The target is a RelE/StbE family mRNA interferase, the toxin of a type II toxin-antitoxin system, from a Candidatus Levybacteria bacterium. Its site is a largely helical, arginine-rich stretch with a few exposed leucines.

Target sequence: MNQRRKDEFEIVLPSSGKGKRELELLHRRRKRQVEKALSKLRNNPTDYTVKGIEKINEHNLGEYTIRVSKGDRIYYDVDRKNKRVLLLRAGKHDLYRLL

Starting nanobody: QVQLVESGGGLVQAGGSLRLSCAASGNLALANNMGWYRQTPGSQRELVATIEVLFGKFAGNTNYVDSVKGRFTISGDNAKNTVYLQMSSLKPEDTAVYYCNLQEGDEDDGETYNYWGQGTQVTVSS

Numbering is sequential along each chain, with no antibody scheme. Every structure and outcome here is computed rather than measured, with effects judged by how a predicted interface scores.

The first design is D108H in CDR3, where the binder's aspartate forms salt bridges with target R29 and R30. It ranks better and becomes the working design. H108 makes a backbone-to-backbone hydrogen bond with R29 and both hydrogen-bonds to and lies against R30, while binder E107 gains contact with R29. Close fit may matter more here than opposite charge.

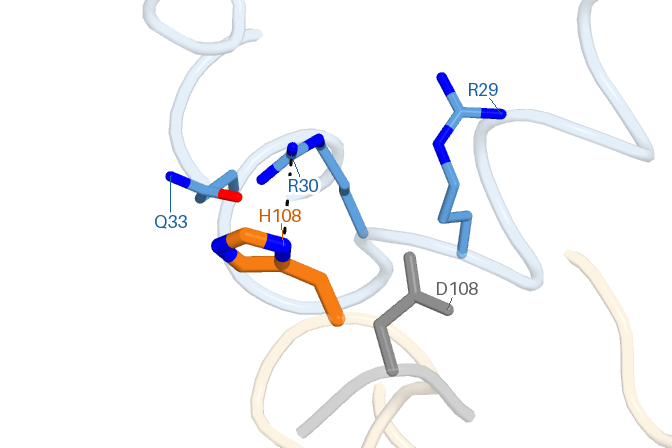
D108H near target R29, R30 and Q33, with the old side chain gray, the new one orange and target residues blue. In every panel, a dashed line is a polar contact in that particular model; the discussion ignores those that don't recur across predictions.

Next come L30V and F55L. In CDR1, L30 rests on target K31, R32 and E35. In CDR2, F55 sits among target L13, L23, H27 and L38 and hydrogen-bonds to the H27 backbone. The pair is predicted to impair binding severely. The model cannot place the nanobody reliably, and this design alone does not separate the mutations.

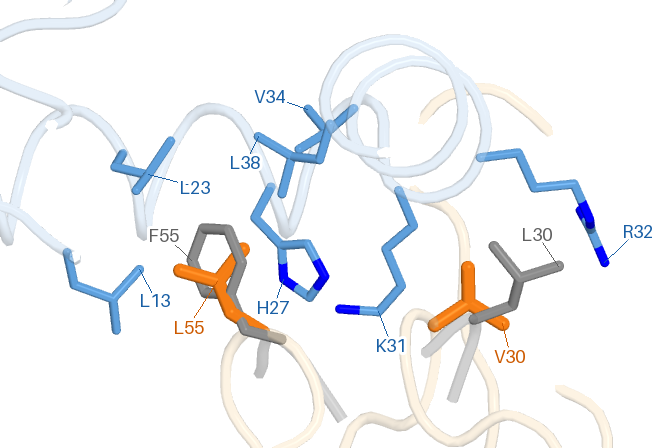
L30V and F55L with target L13, L23, H27, K31, R32 and L38.

A29P and L30S change neighboring CDR1 residues that both touch target E35. The design ranks far worse, with no dependable pose. Proline may strain the loop, and serine gives up a nonpolar surface, so either could contribute.

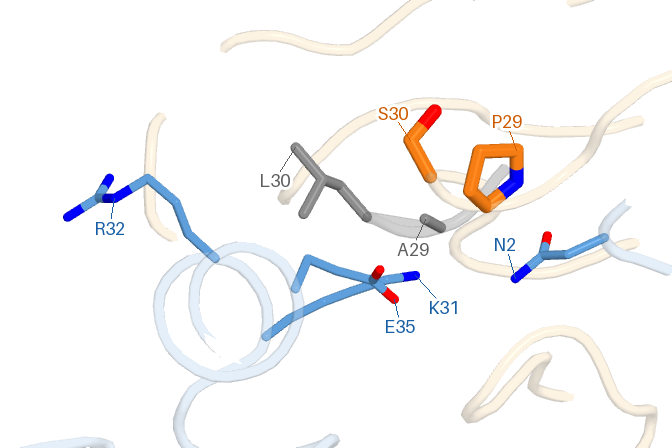
A29P and L30S with target N2, K31, R32 and E35.

D106G and H108G remove the CDR3 side chains lying along target R29 and R30. D106 also touches K31 and hydrogen-bonds to the backbone of K31 and R32. The result is inferior by the score. G106 has no steady contact, G108 only grazes R29, and binder E107 loses R29 too. Lost contacts and a floppier loop are both plausible causes.

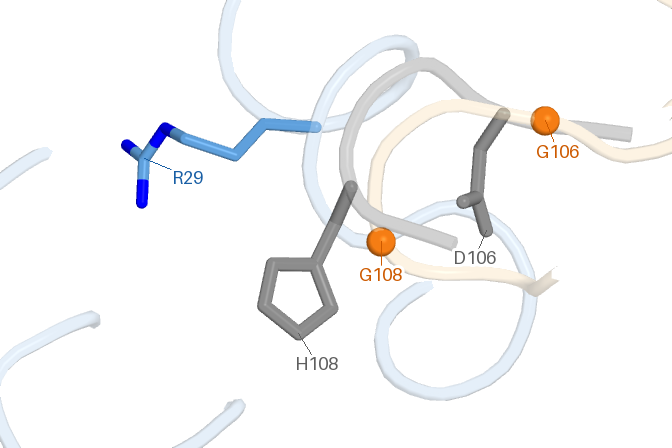
D106G and H108G near target R29, with the old binder laid onto the new pose.

L30Q puts an amide in place of the leucine on target K31, R32 and E35, while V53A trims a CDR2 residue that hydrogen-bonds to the K31 backbone. Together they are predicted to be very harmful. No reliable complex emerges, and neither mutation can be singled out.

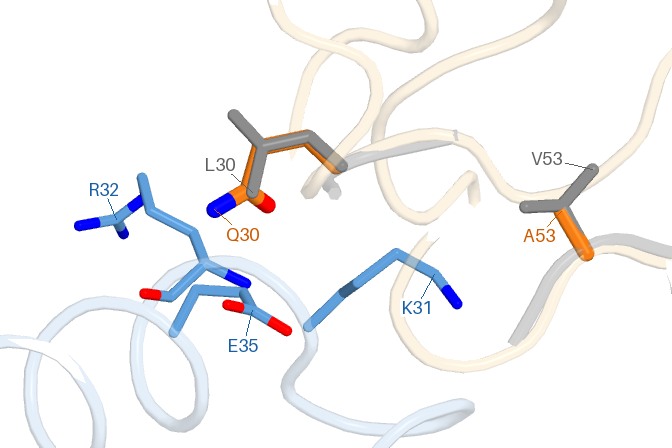
L30Q and V53A with target K31, R32 and E35, the variant laid onto the earlier pose.

In CDR2, E52Y replaces a salt bridge partner of target R28, and L54S replaces a leucine lying on E24 and R28. This design ranks far worse and has no settled pose. Losing the charge pair, the nonpolar cover or both could account for it.

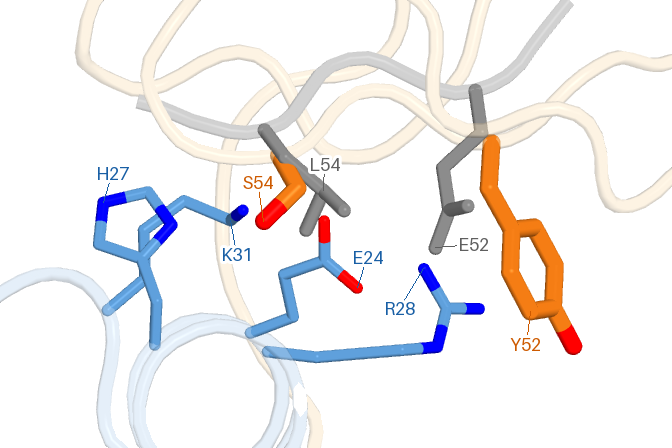
E52Y and L54S with target E24, H27, R28 and K31.

L30S now appears alone, at the contact with target K31, R32 and E35. It is predicted to impair binding greatly, leaving the placement uncertain. Serine is thus enough to sink a design without A29P, probably because it is too small and polar to cover the carbon stretches of these long side chains.

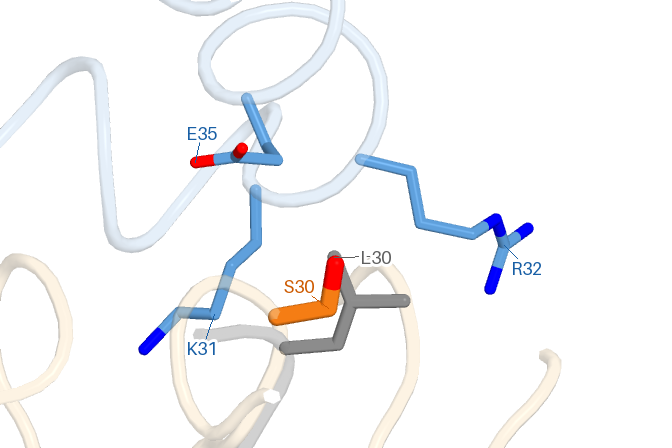
L30S with target K31, R32 and E35.

L30V alone shortens the same leucine by one carbon. The mutation is predicted to be harmless, though the working design keeps L30. Valine still reaches target K31, R32 and E35, so a smaller nonpolar group seems sufficient. This points to F55L as the likely problem in the earlier pair.

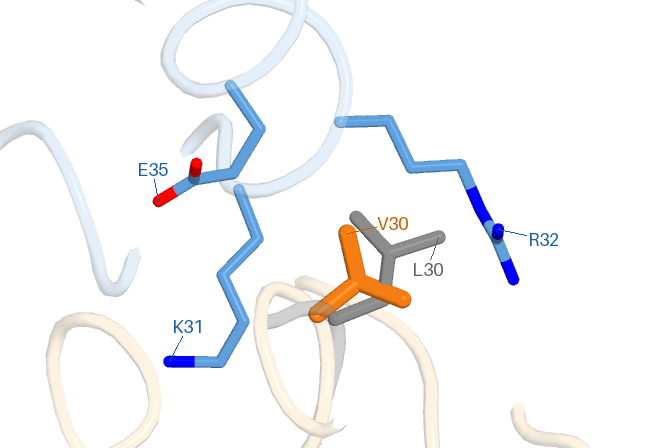
L30V with target K31, R32 and E35.

L30I changes that leucine's branching, and L54Y puts a ring where leucine meets target E24 and R28. The pair is far inferior by the score, without a trustworthy pose. Since valine fits at 30, crowding by tyrosine is the likelier cause, but neither mutation is tested alone.

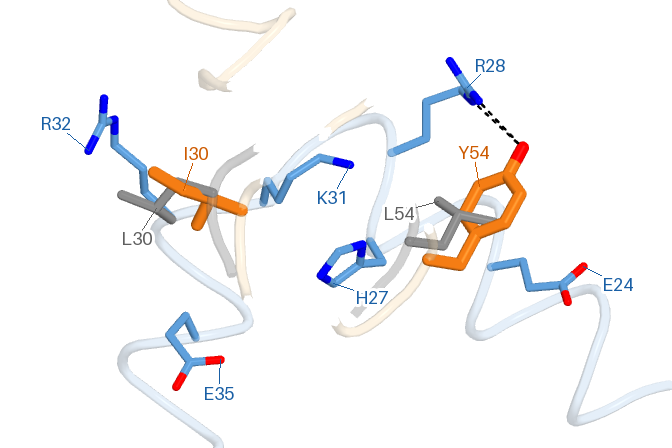
L30I and L54Y with target E24, H27, R28, K31, R32 and E35.

F55Q swaps the ring among target L13, L23, H27 and L38 for a polar amide. The design ranks far worse, and the model finds no convincing arrangement. Taken with the F55L result, this suggests that the leucine-lined patch needs a broad nonpolar face.

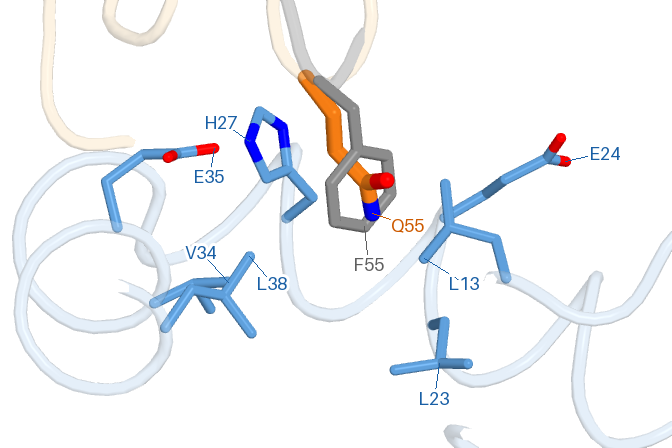
F55Q with target L13, L23, H27 and L38, the variant laid onto the earlier pose.

A29R lengthens the binder alanine that touches target E35. It is predicted to improve binding and joins the working design. The arginine lies against E35 and reaches target R42, despite their shared positive charge. Binder L30 loses contact with K31, and E107 with target R29. No salt bridge appears, so the gain may come from a larger side chain covering E35.

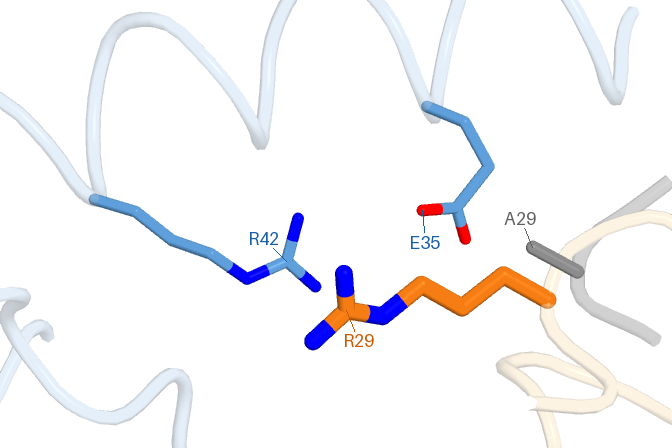
A29R with target E35 and R42.

K57Q in CDR2 and E111I in CDR3 alter residues with no steady target contact. The pair is superior by the score, and both are carried forward. Q57 just brushes target M1, I111 still has no steady partner, and binder E107 regains target R29. These contacts do not clearly explain the gain or show which mutation supplies it.

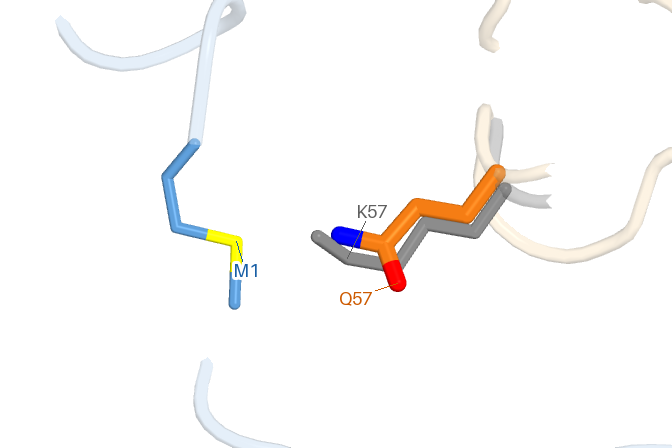
K57Q with target M1.

R29S and D109Y follow. In the working design, binder R29 touches target Q3, E35 and R42 and hydrogen-bonds to the Q3 backbone, while D109 forms a salt bridge with R32. Changing both is predicted to be very harmful, and the pose becomes unreliable. Alanine at 29 supported a pose earlier, which casts some suspicion on D109Y without isolating it.

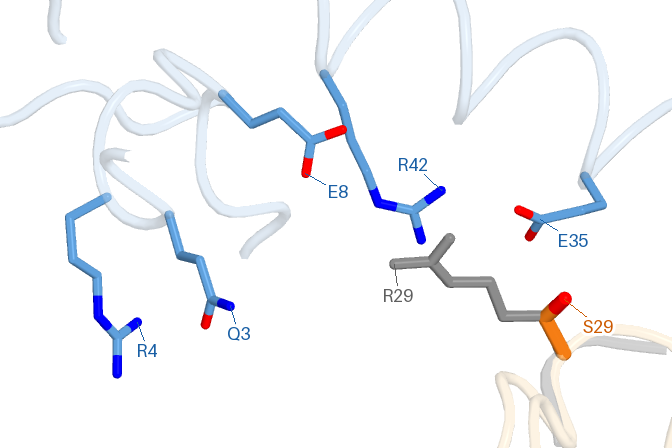
R29S with target Q3, R4, E8, E35 and R42.

L30V is paired with N33T in CDR1. By now L30 touches only target E35, and N33 has no steady contact. The design ranks about level and is not adopted. V30 keeps E35, and T33 stays off the target. Binder N32 gains contact with K31, while backbone hydrogen bonds from A31 to K31 and from D106 to R32 disappear, so the shifts may offset one another.

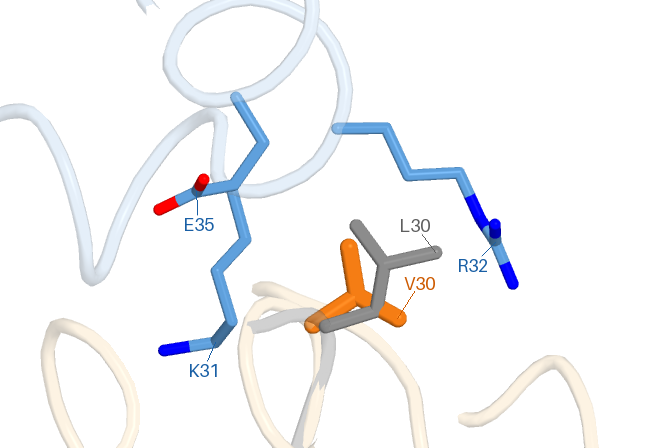
L30V with target K31, R32 and E35.

L30P places proline at the same contact with target E35. It ranks far worse, with no credible pose. Proline is nonpolar like valine, but it restricts the backbone and cannot donate a hydrogen bond, so it probably distorts CDR1.

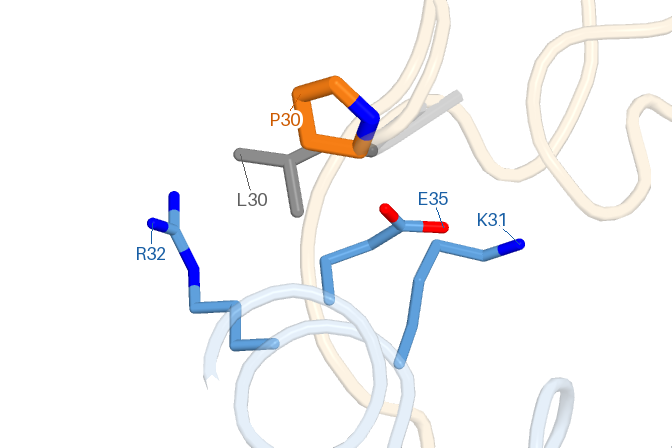
L30P with target K31, R32 and E35.

R29L replaces the binder arginine that spans target Q3, E35 and R42. The outcome is essentially unchanged by the score, and the working design keeps arginine. Leucine retains only E35, suggesting that bulk there matters more than charge or the reach to Q3 and R42.

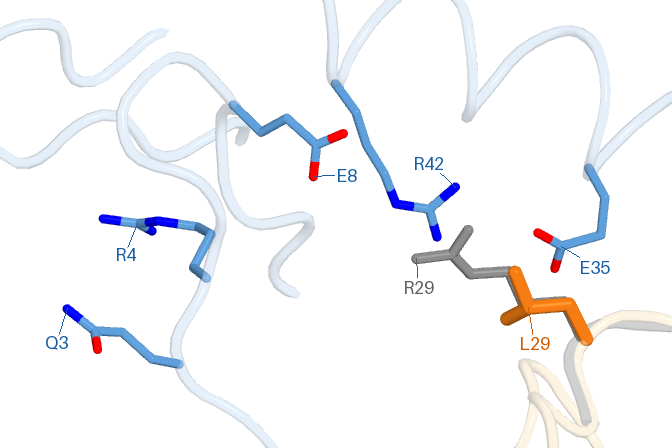
R29L with target Q3, R4, E8, E35 and R42.

The best design overall carries A29R, K57Q, D108H and E111I. It ranks far better than the start, and its predicted interface is moderately confident.

Final sequence: QVQLVESGGGLVQAGGSLRLSCAASGNLRLANNMGWYRQTPGSQRELVATIEVLFGQFAGNTNYVDSVKGRFTISGDNAKNTVYLQMSSLKPEDTAVYYCNLQEGDEHDGITYNYWGQGTQVTVSS

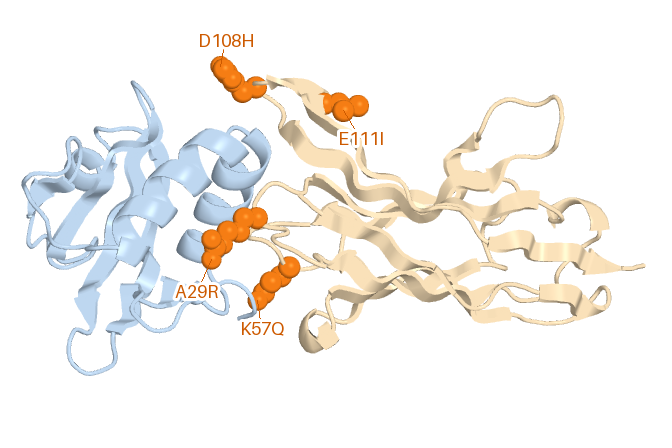
The final complex, with the target pale blue, the binder pale orange and the side chains that differ from the start as orange spheres.

The predictions favor nonpolar anchors surrounded by polar contacts. Binder position 55 wants phenylalanine against target L13, L23, H27 and L38. Position 30 wants leucine or valine beside target E35, with a sizable neighbor such as arginine or leucine at 29. In CDR3, histidine is preferred to aspartate at 108, along target R29 and R30, so this basic surface does not need an acid at every position.

On evidence from paired mutations only, the predictions also favor keeping E52 and L54 at target R28, V53 at K31, D106 along the K31 and R32 backbone, and D109 at R32, and adopting Q57 with I111. They disfavor serine or proline at 30, glutamine and probably leucine at 55, and glycines at both 106 and 108.